The target is a bacterial 4-fold beta flower domain-containing protein: MTIVHNLFDSSGEWIAFRIGKNIYNSDADWIGWLPWDDNDVVTTDGEYLGTITNENRLYYFSSKPYRGYPGYPGYPGYPGYPGYPGFAGYSPLPFGAEDVILPKPE

The starting nanobody, numbered sequentially like the target: EVQLVESGGGVVQPGGSLRLSCAASGFTIGNNAMYWYRQAAGIERELIASILFFGKTRYVDSVKGRFTISRDNSENTMYLQMNSLRAEDTGLYYCAAAVLRSIAEQLIYWGQGTLVTVSS

Computed backbone of the complex, before any changes:
């Protein structure tokens, strides 16, 4: 059994999901991870991608400081496809945030 | 306790047919999205067929027209009918079920797999 935590943009569109510390786009490509035991997500290259907000939104906060290179965790393997979870509905962006721009896989 | 148990794998000649079964227990398959994956040696698992809400089906191009996914809710079982089998179809075939607990959280249940070998 795999537990999947869904992530949405401000429009309510499903854009990503998390399994453990790993982040995948909606096609199940590995695009990032959580290196610091908080909600800040980096790309596989260690660049700030966004922050998990309100449990299930993924937003980019322009005020985030550079936190150093967190290392490379290694490819975690194919996670399985969880299926489309539905539409989460519109939620206004927090102050200082914008929707993430997801990296292209490989 | 949720379980998915695949059966129906075996050895078949090219051009032959097999029907795989995925028997579910511990949940009702009716409305859940369910999937067939295959995994050839040395390759990652590949999603090959899906059956979604309201019975909509999807297939990867390499199996379209040859494979048919279906389910029988009275038997709580999903099937994969495989026709016109080719050597490249050889692999371990898994079923999976996606169970939506909320908009924020999903579960994926996996079977153990059934082996299909296509060889002359």
């Amino acid at each position: 059994m795999t537990i999947v935590h869904n992530l949405f943009d401000s429009s309510g569109e499903w854009i990503a999901f998390r399994i453990g510390k790993n982040i995948y786009n909606s096609d199940a490509d590995w695009i990032g991870w959580l290196p610091w035991d908080d909600n800040d997500v980096v790309t596989t290259d260690g660049e700030y991608l966004g922050t998990i907000t309100n449990e299930n939104r993924l937003y980019y906060f322009s005020s985030k400081p550079y936190r150093g290179y967190p290392g490379y965790p290694g490819y975690p393997g194919y996670p399985g496809y969880p299926g489309y979870p539905g539409f989460a509905g519109y939620s206004p962006l927090p102050f200082g945030a914008e929707d993430v721009i997801l990296p292209k896989p490989e | 306790e949720v379980q998915l148990v695949e059966s129906g794998g075996g050895v078949v000649q090219p051009g032959g047919s097999l029907r795989l079964s995925c028997a579910a227990s511990g949940f009702t398959i009716g409305n859940n999205a369910m999937y067939w994956y295959r995994q050839a040696a040395g390759i990652e698992r590949e999603l090959i067929a899906s059956i979604l809400f309201f019975g909509k089906t999807r297939y990867v191009d390499s199996v379209k027209g040859r494979f048919t996914i279906s389910r029988d809710n009275s038997e709580n079982t999903m099937y994969l009918q495989m026709n016109s089998l080719r050597a490249e179809d050889t692999g371990l075939y898994y079923c999976a079920a996606a169970v939506l607990r909320s908009i924020a959280e999903q579960l994926i249940y996996w079977g153990q797999g059934t082996l299909v070998t296509v060889s002359s």

Every structure and binding outcome here is a computer prediction, not a measurement.

## Histidine at 100

Is the nanobody going to bind worse with L to H at position 100, in CDR3? Yes, it is predicted to bind far worse, so the starting design remains the baseline. Leucine and histidine both rest against target P85, so the contacts alone don't explain the drop. Perhaps the nonpolar proline ring is a poor partner for a polar imidazole.

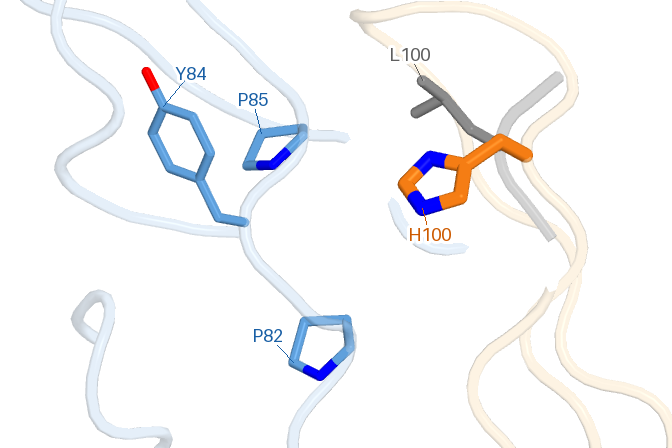
L to H at position 100 near target P82, Y84 and P85, with the old side chain gray, the new one orange and target residues blue. Only one of the repeated predictions is pictured each time, with dashes for its possible hydrogen bonds; a bond that most other predictions lack is treated as absent in the text.

## Valine at 33, serine at 98

Do A to V at position 33 and A to S at position 98 improve the fit? Yes, predicted binding improves, and this design becomes the baseline.

In CDR1, A33 has no consistent partner, whereas valine reaches target Y81 and P82. In CDR3, A98 only grazes target P82, whereas serine sits against it and hydrogen bonds to its backbone. Binder Y35 also gains contact with target G80. Added nonpolar surface and a well-placed hydroxyl could both help, but we cannot divide the credit.

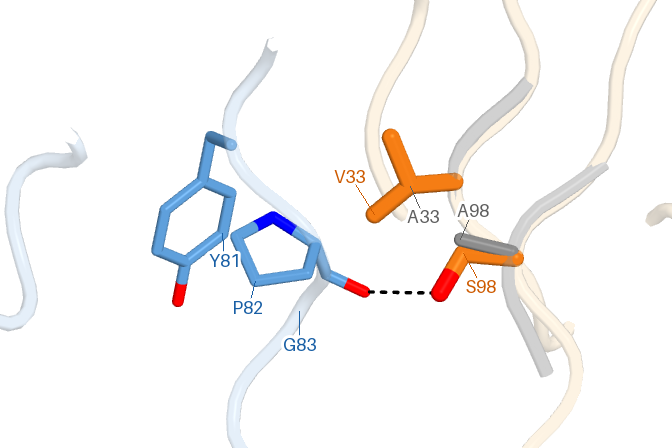
A to V at position 33 and A to S at position 98 beside target Y81, P82 and G83, with the old binder laid onto the new pose.

## Histidine at 35, tyrosine at 106

Would you expect Y to H at position 35, with Q to Y at position 106, to compromise binding? Yes, severely in the model, and the baseline stays.

In CDR1, Y35 lies against target G80 and Y81 and hydrogen bonds to the latter's backbone, while histidine merely brushes Y81. In CDR3, Y106 touches more of the target than glutamine does, adding V4, N6, P85 and a bond to the Y84 backbone. Binder S98, however, loses its bond to target P82. Either mutation could be responsible.

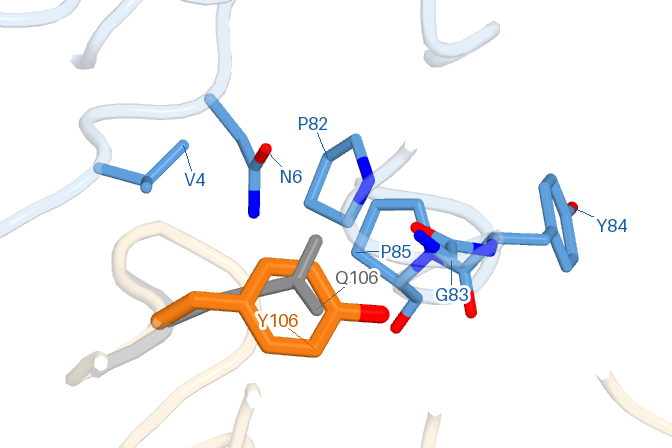
Q to Y at position 106 among target V4, N6 and P82 through P85.

## Tyrosine at 58

Will R to Y at position 58, in CDR2, make binding worse? No, the prediction is better, and the mutation joins the baseline. Arginine hardly reaches target Y78 and Y81, while tyrosine settles against Y78. Pairing two aromatic rings plausibly outweighs the contact that binder V33 loses with target P82.

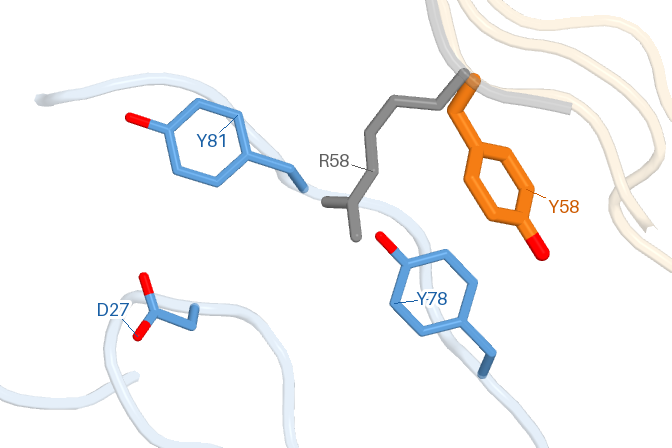
R to Y at position 58 with target D27, Y78 and Y81.

## Leucine at 106

Does Q to L at position 106 improve complementarity? No, computed binding worsens, and glutamine stays. Both residues pair backbone to backbone with target V4 and lean on V4 and P82, but leucine cannot reproduce glutamine's hydrogen bond to the target G83 backbone. Binder S98 and I108 also lose packing against target P82 and T2, respectively. This spot seems to reward a polar group.

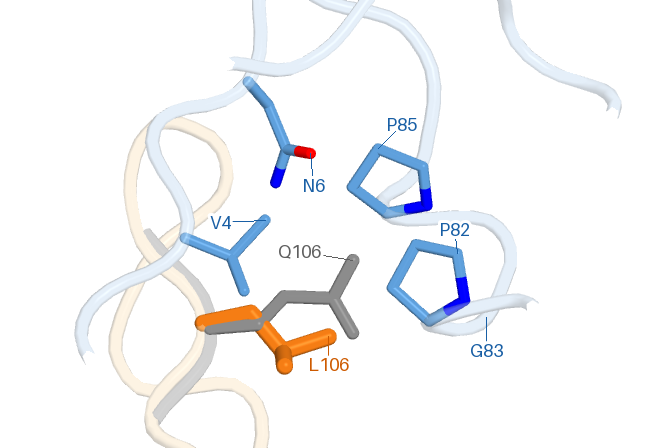
Q to L at position 106 amid target V4, N6, P82, G83 and P85.

## Leucines at 104 and 106

Is a design combining A to L at position 104 with Q to L at position 106 going to bind worse? Yes, it is predicted to, so neither is kept.

In CDR3, L104 retains alanine's backbone pairing with target N6 and adds contacts with target F8, E55 and N56, including a hydrogen bond from its own backbone to N56. L106 again lacks the bond to target G83. Since L106 alone also fares worse, the extra contacts at 104 apparently fail to rescue it.

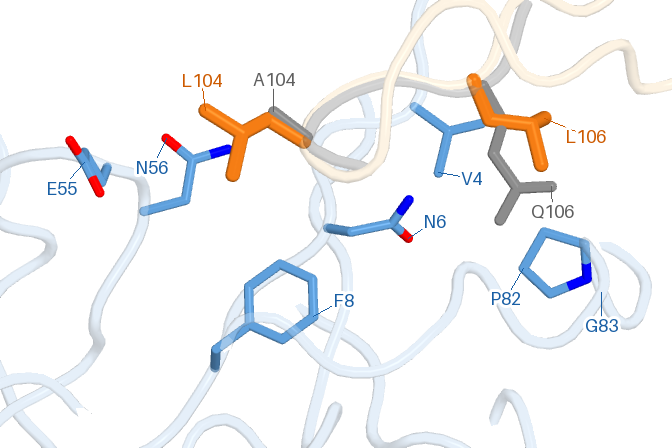
A to L at position 104 and Q to L at position 106, with target V4, N6, F8, E55, N56 and G83.

## Tryptophan at 106

Can you tell whether Q to W at position 106 compromises binding? It does, according to the model, and the baseline holds. Tryptophan keeps the backbone pairing with target V4 and spreads across target P82 through P85, while binder V33 regains P82. Yet the hydrogen bond to target G83 is gone, and broader coverage seems not to replace it.

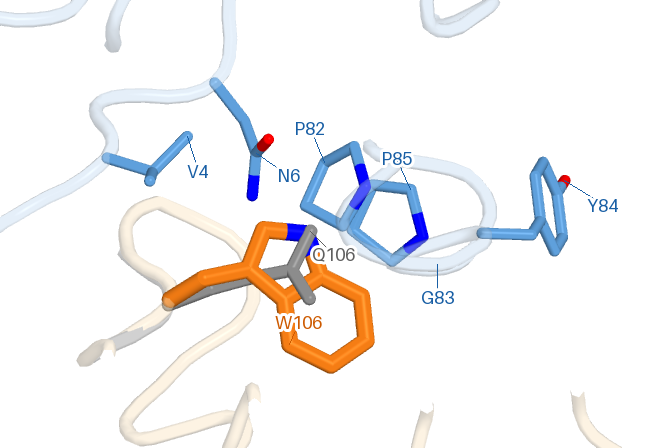
Q to W at position 106 alongside target V4, N6 and P82 through P85.

## Glycine at 106

Does Q to G at position 106 make a better interface? No, predicted binding weakens, and we keep the baseline. Only the backbone pairing with target V4 survives, without glutamine's packing or its bond to target G83. Elsewhere, binder I103 picks up target P85 and binder I108 loses packing against target T2. The side chain at 106 evidently contributes something of its own.

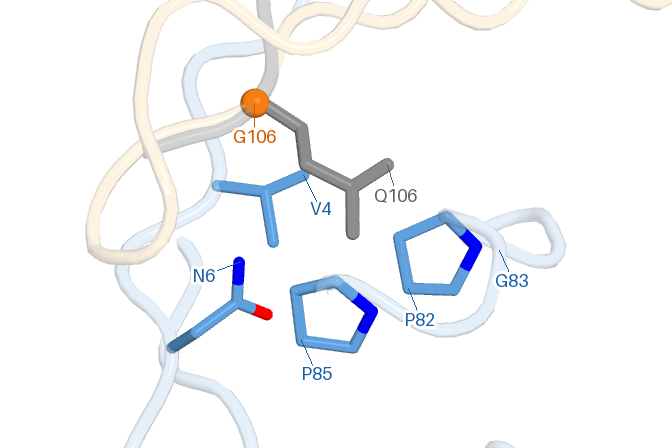
Q to G at position 106 with target V4, N6, P82, G83 and P85.

## Threonine at 108

Will I to T at position 108, in CDR3, weaken binding? Yes, the prediction is far worse, and isoleucine stays. Threonine preserves the backbone pairing and packing with target T2 but loses target V4, suggesting that a larger nonpolar side chain is needed to cover that valine.

The effects spread. Although binder V33 regains target P82, binder Q106 loses packing against target V4, and binder Y37 and W110 lose their hydrogen bonds to target P79 and T2, respectively.

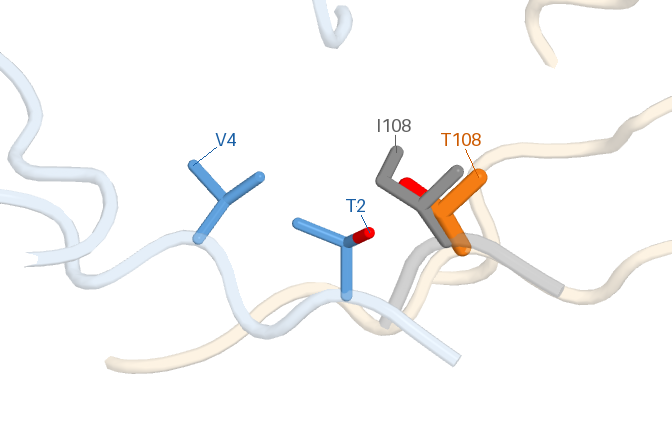
I to T at position 108 beside target T2 and V4.

## Aspartates at 98 and 105

Do S to D at position 98 and E to D at position 105 compromise binding? Yes, predicted binding falls sharply, and both are dropped.

In the baseline, S98 bonds to the target P82 backbone and E105 rests on target I3. The model cannot place this design reliably, so there are no new contacts to compare. A carboxylate cannot donate a hydrogen bond to a backbone carbonyl as serine can, but blaming position 98 remains a guess.

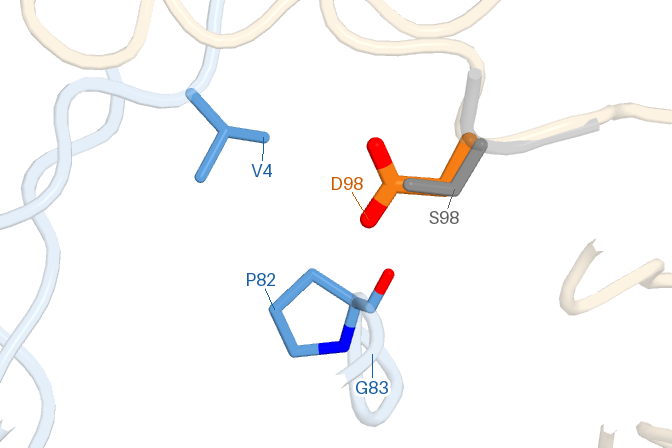
S to D at position 98 near target V4, P82 and G83, with the variant laid onto the baseline's pose.

## Threonine at 106

Does Q to T at position 106 improve complementarity? Yes, modelled binding improves, and this is the new baseline. Threonine keeps the backbone pairing and packing with target V4, gives up target P82 and G83, and hydrogen bonds to target N6.

Like glutamine, it finds a polar partner for its side chain, which leucine, tryptophan and glycine do not. Its branched shape may also favor the extended backbone that pairs with the target's strand.

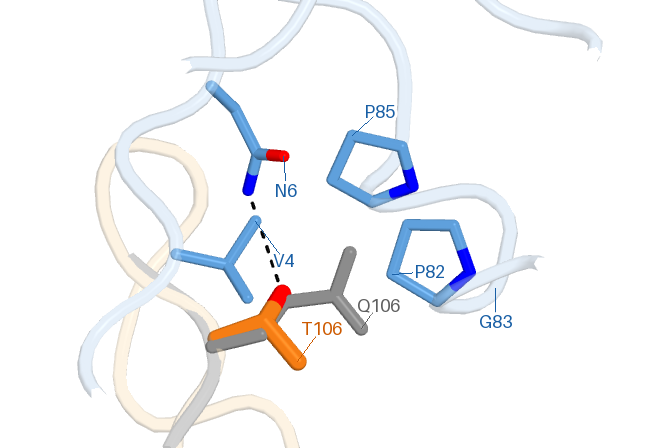
Q to T at position 106 among target V4, N6, P82, G83 and P85.

## Methionine at 35, asparagine at 108

Is binding going to suffer with Y to M at position 35 and I to N at position 108? Yes, it is computed to be far worse, and neither is carried forward.

Methionine finds no lasting contact where tyrosine meets target G80 and the Y81 backbone. Asparagine holds target T2 but loses V4, and binder S98 loses its bond to target P82. Two parts of the interface change together, so neither takes sole blame.

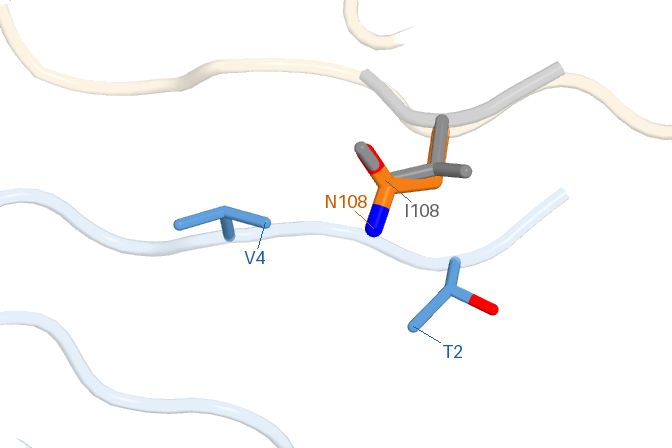
I to N at position 108 next to target T2 and V4.

## Threonine at 33

Would you say V to T at position 33 compromises binding? No, predicted binding is about the same, and valine stays. In the current baseline, valine only skims target Y81, P82 and G83, and the similarly shaped threonine does likewise. With so little contact, exchanging a methyl for a hydroxyl probably matters little.

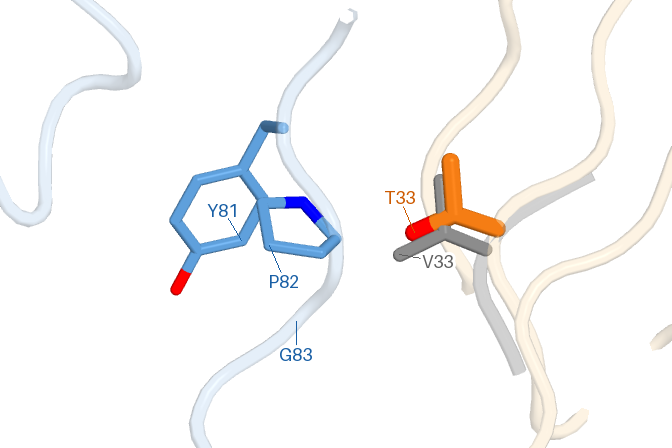
V to T at position 33 near target Y81, P82 and G83.

## Valine at 104

Does A to V at position 104 improve the fit? No, expected binding is essentially unchanged, so alanine remains. Valine adds contact with target N56 while keeping the backbone pairing with target N6. As with leucine here, extra contact brings no evident gain, suggesting that the backbone does most of the work.

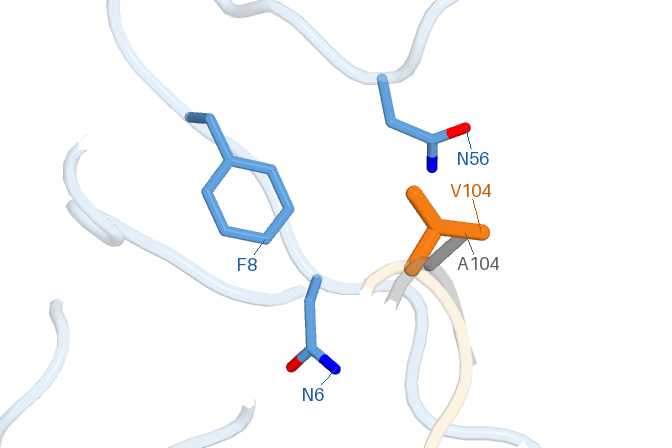
A to V at position 104 with target N6, F8 and N56.

## Isoleucine at 105

Will the design with E to I at position 105 bind worse? No, about equally in the model, and the baseline is unchanged. Glutamate lies against target I3, and isoleucine touches both I3 and H5. The negative charge therefore appears dispensable.

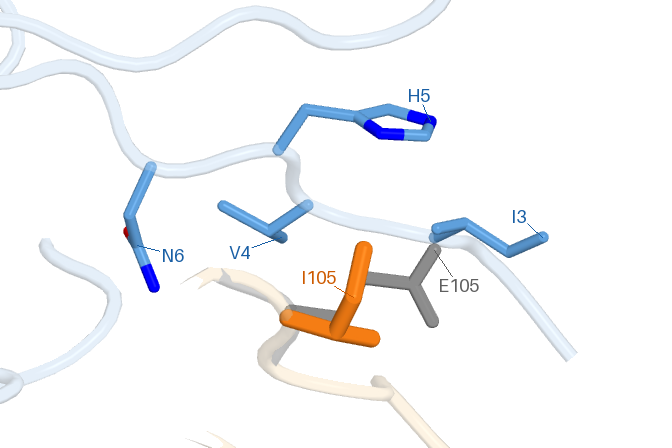
E to I at position 105 beside target I3, V4, H5 and N6.

## Threonine at 108 alongside T106

With T106 now in the binder, does I to T at position 108 compromise binding? Yes, predicted binding is worse, and isoleucine is retained. Threonine keeps the backbone pairing with target T2 but loses packing against both T2 and V4, while binder S98 loses its bond to target P82. Nonpolar bulk here seems valuable in both backgrounds.

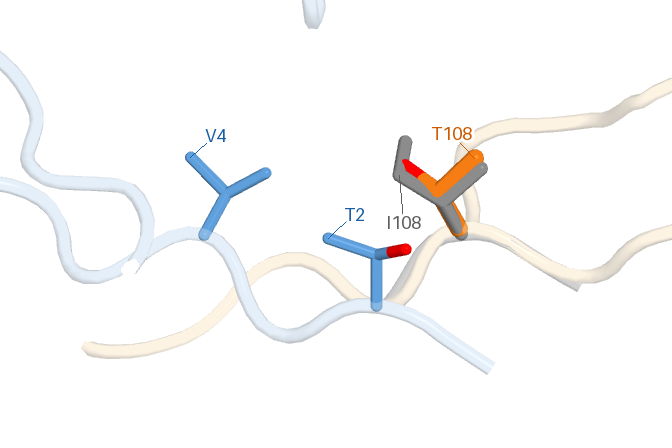
I to T at position 108 with target T2 and V4.

## What the target wants

The best design carries A to V at position 33, R to Y at position 58, A to S at position 98 and Q to T at position 106. It has a confidently modelled interface and is predicted to bind far better than the start.

Its sequence: EVQLVESGGGVVQPGGSLRLSCAASGFTIGNNVMYWYRQAAGIERELIASILFFGKTYYVDSVKGRFTISRDNSENTMYLQMNSLRAEDTGLYYCAASVLRSIAETLIYWGQGTLVTVSS

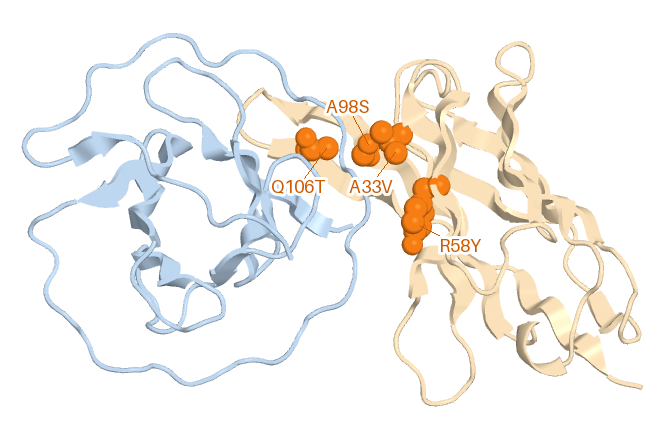
The whole final complex, with the target pale blue, the binder pale orange and side chains that differ from the start as orange spheres.

The predictions favor a CDR3 that runs along the target's first strand, with binder positions 104, 106 and 108 pairing through their backbones with target N6, V4 and T2. Position 106 does best with a small hydrogen-bonding threonine, and 108 with nonpolar isoleucine. Nearby, binder L100 covers target P85, and binder I103, never varied, meets target F8 and F87.

Along the target's tyrosine- and proline-rich loop, the favored design sets binder Y58 against target Y78 and offers hydroxyls from binder Y35, Y37 and S98 to the target backbone. Binder positions 33, 104 and 105 tolerate some change.

The predictions argue against histidine at 100, smaller polar residues at 108, and leucine, tryptophan or glycine at 106. Replacing binder Y35 or putting aspartate at 98 also looks risky, though that evidence comes only from paired mutations.